The target is a SAM-dependent chlorinase/fluorinase from Saprospirales.

Target sequence: MNFSDVCNCLVKAVRHLVQELPLTDLGAPVEDMVQRITFQPVISPSQIRGAVIYIDHFDNVTVNITRELFERVGRGRQFQLYFRRHDPITKLSTHYNDVPIGETLCLFNSDYLELSINMGKAAEMLGLKIEDTVQIDFMD

Starting minibinder: SSSSSRSRRRRRREEAELLSILLELAIRDFREAQERGGGDDPEDMKAIIEALEEVKRYAPAYAEAVAKLNQ

Co-folded model of the target and the binder:
């Protein structure tokens, strides 16, 4: 079953479930949000500036920066990842438990950069929302 | 023919690509919620429903964006 077939099956299932449960107000229309978020991060020789594009039900935050882009711009350099007014993340993790409980981490989930808190609700605790800027500086 | 017409088509393609990514992430979110909420707990069902609401949000928007590309 390809991706399109999976999406069609899920849409039918959602339609059925929604008829049995009250809909929630989703806030701003998706079209407005999509038009405001650039598809491509802004790139310079030592910097990537992306944006939060998704927050899942675990409150983990997805950024529109791929592993391929990170590796291509970074060229193996050390980095500092900035978001909001928090201290930067300087280490790429592979597992949520790579940092102490309550600490912020970044890792790649599938193809995309993810910000998380070990045993915590990252978007809530860090004040991150869709469209917030995430910037990576590579150290020369 | 005009620069605004070419710019509008490029923008439509970029929107469809972003919506494809968002839909994929929403589907992954739903699968993860389903795997964790396999019991009868009402809170697990609520998490599954919330993840499905994200799929419902992005799937029609993606379908519409693809339709606009084919006009």

None of these binders has been made or tested, so every structure and every effect on binding is a prediction.

We begin by changing leucine 18 to glutamate in the binder's first helix, where the leucine rests on target Val34 and Ile37. Predicted binding is stronger, and this mutant becomes the reference, the best design so far, on which we build. Glu18 lies against target Phe39, and as the binder shifts, its Arg28 gains hydrogen bonds to target Thr62 and the backbone of Asn109. The benefit may come from this repositioning.

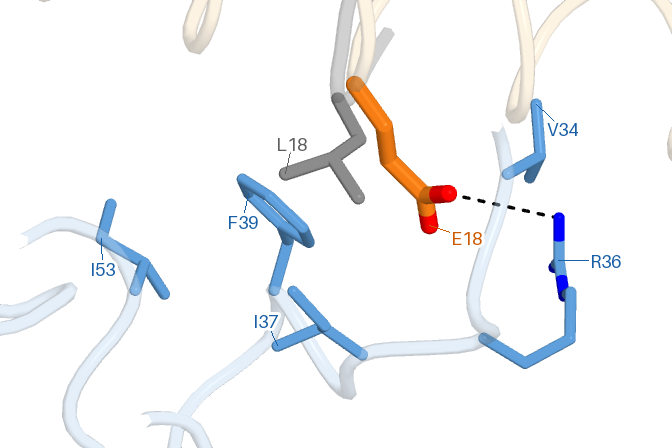
Leucine 18 to glutamate, with the old side chain in gray, the new one in orange, and target residues including Val34, Ile37 and Phe39 in blue. Throughout, dashed lines are the polar contacts of just the one model drawn; the text goes by what most predictions agree on, which may be fewer bonds.

Next we pair glutamate 32 to arginine with glycine 37 to leucine. Glu32, in the first helix, hydrogen-bonds to target Asn109 but sits near the like-charged Asp56; Gly37, in the loop, has no lasting contact. The calculation disfavors the pair. Arg32 forms salt bridges with target Asp56 and Glu114, and Leu37 reaches target Phe3. These contacts look helpful, so the cost may lie in losing a flexible glycine.

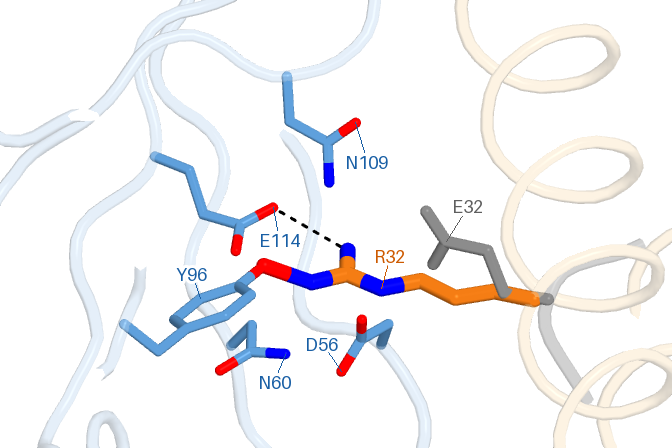
Glutamate 32 to arginine, near target Asp56, Tyr96, Asn109 and Glu114.

Changing glycine 39 to proline alters another loop residue without a steady partner. Predicted binding hardly moves, and we keep the glycine. Pro39 meets target Phe3, apparently to little net benefit.

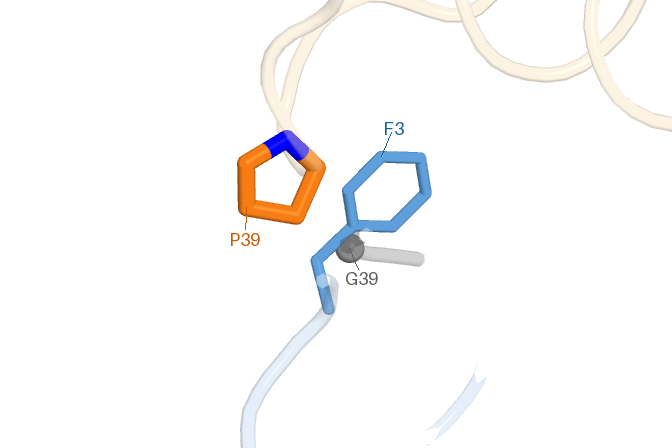
Glycine 39 to proline, beside target Phe3.

In the first helix, we change alanine 26 to valine where it faces target Tyr54. This mutant is disfavored by the calculation. Valine touches the same tyrosine, but the binder adopts a different pose, suggesting there is too little room for a branched side chain.

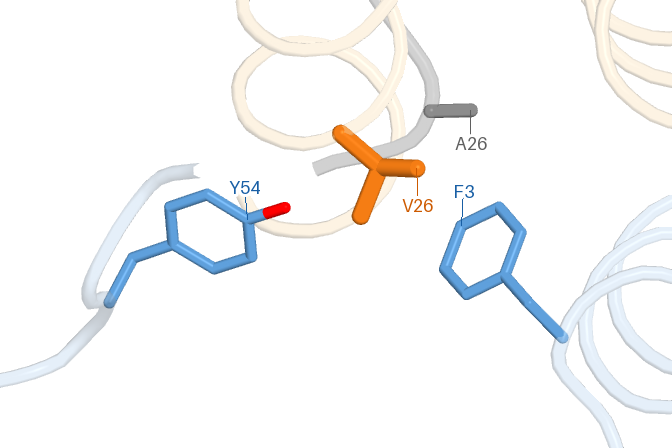
Alanine 26 to valine, with target Phe3 and Tyr54.

In the second helix, we try alanine 61 to methionine, at a position currently without stable contact. The prediction is about the same, so the reference stays. Methionine reaches target Val30, though restraining its flexible chain may offset the added packing.

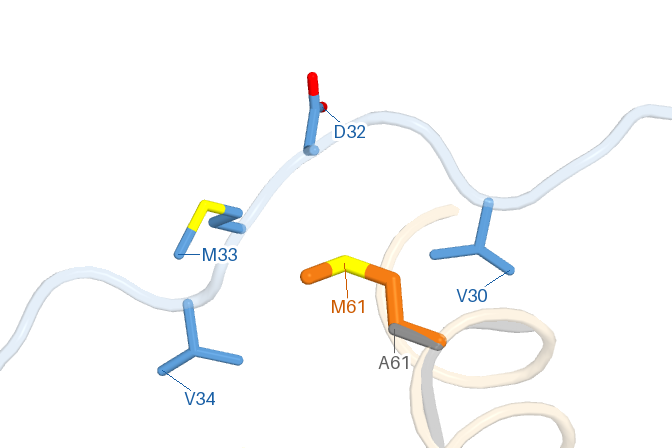
Alanine 61 to methionine, near target Val30, Met33 and Val34.

Now take alanine 33 to arginine in the first helix, where the alanine just grazes target Phe58. Predicted binding is weaker. Arginine lies against target His57 and Phe58, and the binder docks differently. A long, charged side chain may be hard to accommodate beside these rings.

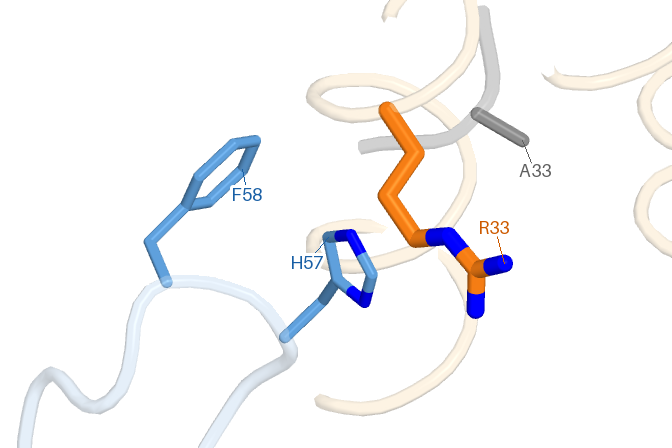
Alanine 33 to arginine, beside target His57 and Phe58.

Glutamate 50 to aspartate shortens a second-helix residue that has no regular partner on the target. The calculation is indifferent, and Glu50 stays. Aspartate keeps the charge and also finds no partner, which probably explains the tie.

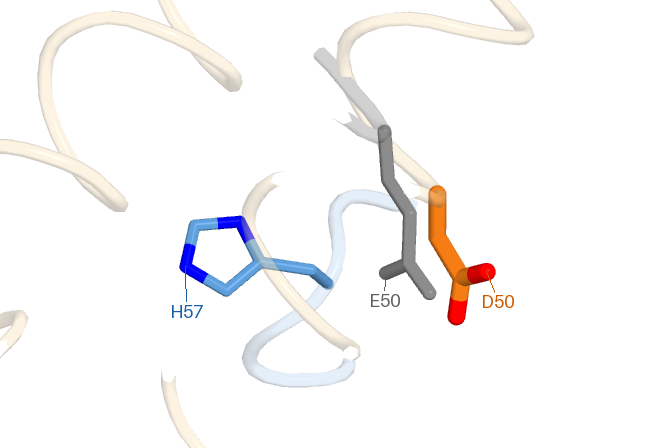
Glutamate 50 to aspartate, with target His57.

With glutamate 18 to glutamine, we remove the charge from the residue lying on target Phe39. Predicted binding is essentially unchanged, so we retain glutamate. Glutamine makes the same contact, suggesting that this position suits a polar side chain but needs no negative charge.

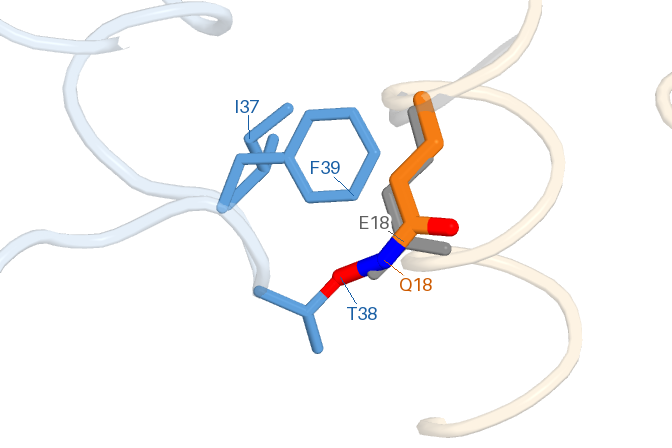
Glutamate 18 to glutamine, near target Ile37, Thr38 and Phe39.

We now combine glutamine 34 to leucine, in the first helix, with proline 60 to alanine, in the second. Gln34 has no consistent contact, and Pro60 only brushes target Val30. The calculation strongly favors this mutant, which becomes the reference. Leu34 touches target Phe3 lightly and Ala60 has no steady partner, but binder Glu54 gains a hydrogen bond to target Tyr54. Removing a proline may let the second helix settle better, although we cannot divide the credit between the mutations.

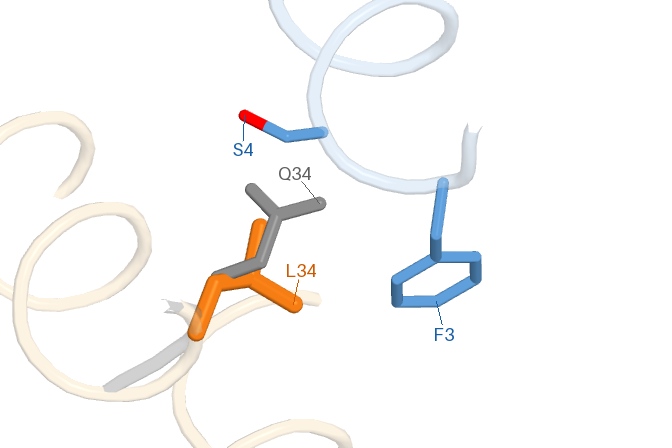
Glutamine 34 to leucine, near target Phe3 and Ser4.

Consider leucine 25 to lysine together with glutamate 50 to lysine. Leu25, in the first helix, nestles against target Ile53, Tyr54 and Thr62, while Glu50 now contacts target His57. Predicted binding is far weaker. The binder cannot be placed reliably, so we have no new contacts to read. Putting a charge into a largely hydrophobic patch is a plausible cause, but the charge reversal at position 50 could contribute.

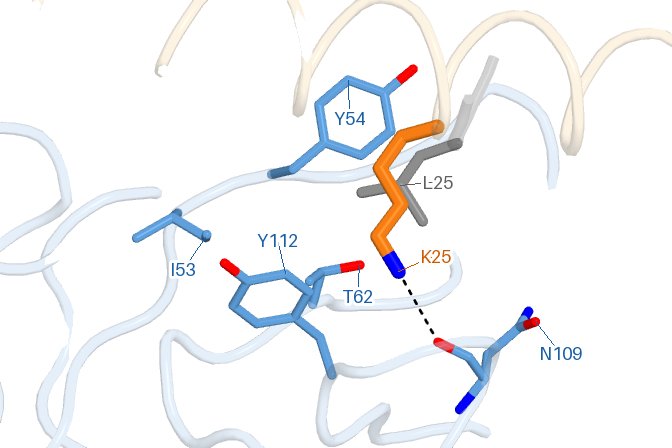
Leucine 25 to lysine, with target Ile53, Tyr54 and Thr62.

Another mutant joins leucine 22 to asparagine with arginine 36 to glutamate. These first-helix residues lean on target Phe39 and Phe58, respectively. The pair is heavily disfavored by the calculation. Glu36 keeps its neighbor, whereas Asn22 leaves target Phe39 and only skims Ile53 and Tyr54. Lost hydrophobic packing may be responsible, though neither mutation is tried alone.

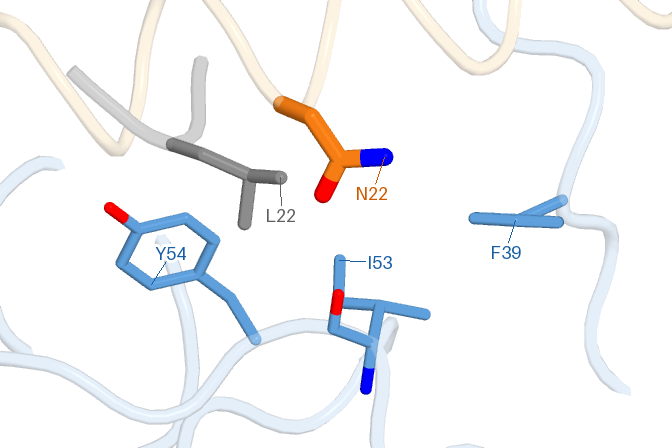
Leucine 22 to asparagine, among target Phe39, Ile53 and Tyr54.

Then comes arginine 28 to phenylalanine with glutamate 32 to glutamine, both in the first helix. Arg28 hydrogen-bonds to target Thr62 and the Asn109 backbone and forms a salt bridge with Glu114. Binder Glu32 touches target Phe58 and hydrogen-bonds to Asn109. Here predicted binding is much weaker. Phe28 rests on target Asn109 and Ser110, Gln32 makes only glancing contacts, and binder Asp29 loses its hydrogen bond to target Tyr54. Dismantling this polar network probably accounts for the drop.

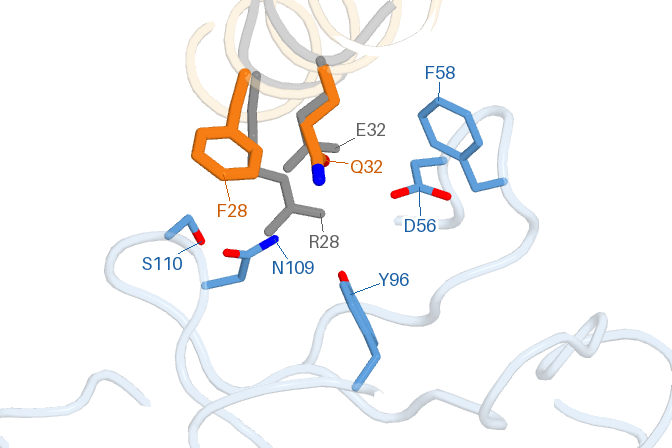
Arginine 28 to phenylalanine and glutamate 32 to glutamine, near target Phe58, Asn109 and Ser110.

We also try arginine 28 to lysine with alanine 33 to leucine. Arg28 starts with the same polar bonds, and Ala33 sits against target Phe58. The calculation shows no real preference, and the reference stands. Lys28 contacts target Asn109 and Ser110 without arginine's bonds, while Leu33 spans target His57 and Phe58. Those bonds may therefore be dispensable if the positive charge remains, or the leucine's packing may make up for them.

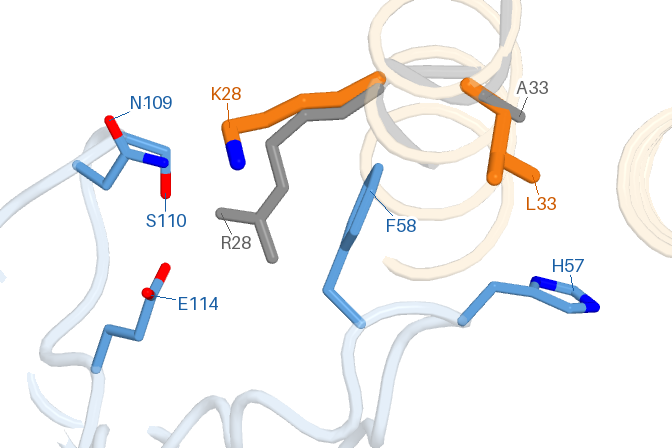
Arginine 28 to lysine and alanine 33 to leucine, with target His57, Phe58, Asn109 and Ser110.

The next mutant carries glutamate 14 to lysine and alanine 51 to isoleucine. Glu14, in the first helix, has no persistent contact; Ala51, in the second, grazes target His57. The calculation disfavors it by a wide margin. In a different pose, Lys14 meets target Gln40 and Ile51 meets target Cys7. Perhaps the bulkier isoleucine no longer fits the old arrangement, but its effect cannot be separated from the charge reversal.

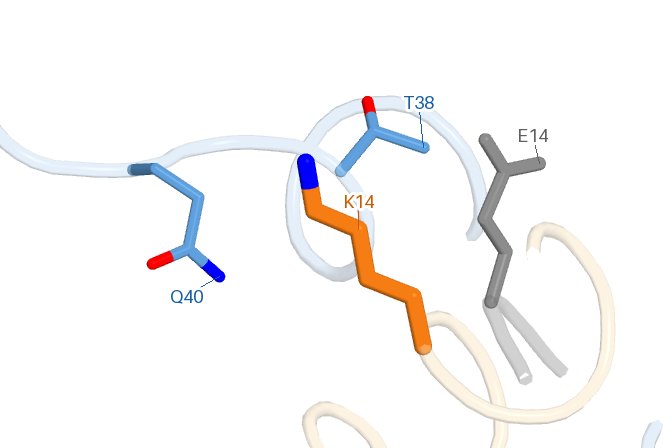
Glutamate 14 to lysine, near target Thr38 and Gln40.

Within the second helix, we change alanine 47 to isoleucine and tyrosine 58 to phenylalanine. The old residues make only faint contact with target His57 and Tyr54, respectively. Predicted binding is stronger, and both mutations enter the reference. Ile47 settles against target His57, the binder's new Phe58 lies on target Val30 and Met33, and binder Phe30 gains contact with target Leu10. Fuller nonpolar packing is the likely explanation, and either mutation could supply it.

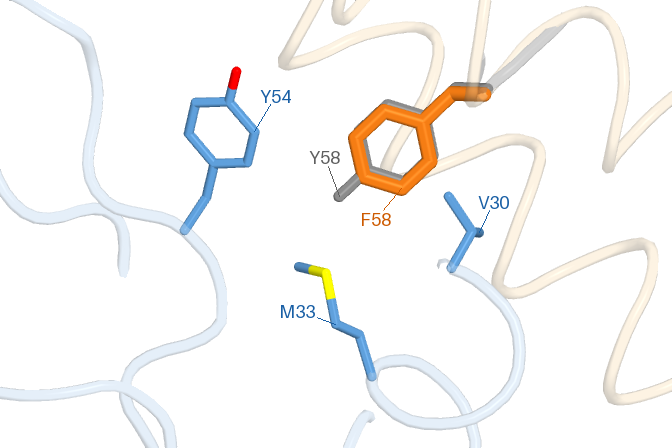
Tyrosine 58 to phenylalanine, among target Val30, Met33 and Tyr54.

We return to glutamate 32 to arginine, this time alone. Glu32 still hydrogen-bonds to target Asn109 and lies close to Asp56. Predicted binding stays about level, so the glutamate remains. Arginine forms salt bridges with target Asp56 and Glu114, hydrogen-bonds to Tyr96 and touches Phe58; the cost of stripping water from the charges may cancel the gain. This points toward binder Leu37 as the trouble in the earlier pair, although the reference has since changed.

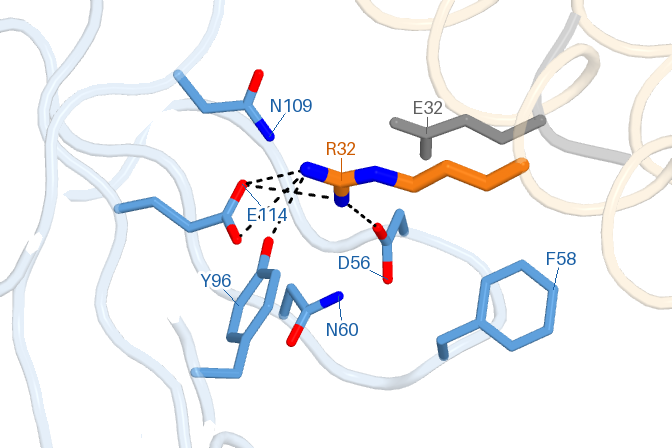
Glutamate 32 to arginine, with target Asp56, Phe58, Tyr96 and Glu114.

The best design overall is: SSSSSRSRRRRRREEAEELSILLELAIRDFREALERGGGDDPEDMKIIIEALEEVKRFAAAYAEAVAKLNQ

It carries leucine 18 to glutamate, glutamine 34 to leucine, alanine 47 to isoleucine, tyrosine 58 to phenylalanine and proline 60 to alanine. Its predicted binding is far stronger than that of the starting design, and its interface is modelled with confidence.

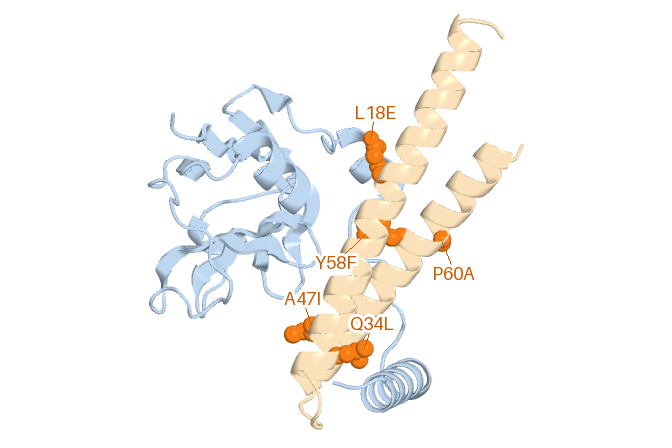
The whole final complex, with the target in pale blue, the binder in pale orange and the side chains that differ from the start as orange spheres.

So what does this target want? The predictions favor a first helix with a hydrophobic face: Ile21 and Leu22 on target Phe39, Leu25 on target Ile53 and Tyr54, and a small Ala26 against that same tyrosine. Polar binder residues surround this face. Asp29 and Glu54 hydrogen-bond to target Tyr54, a positive residue at 28 sits by target Asn109, and glutamate or glutamine serves at 18.

In the second helix, the favored design places nonpolar side chains at 47, against target His57, and at 58, against target Val30 and Met33. It also has alanine in place of proline at 60, which arrived together with Leu34 in the first helix.

The predictions argue against valine at binder position 26 and arginine at 33. With less certainty, because the mutations came in pairs, they also discourage polar residues at 22 and 25, an aromatic ring at 28, and bulk at 37 or 51. Extra contacts at the edges, even salt bridges, do not by themselves ensure stronger predicted binding.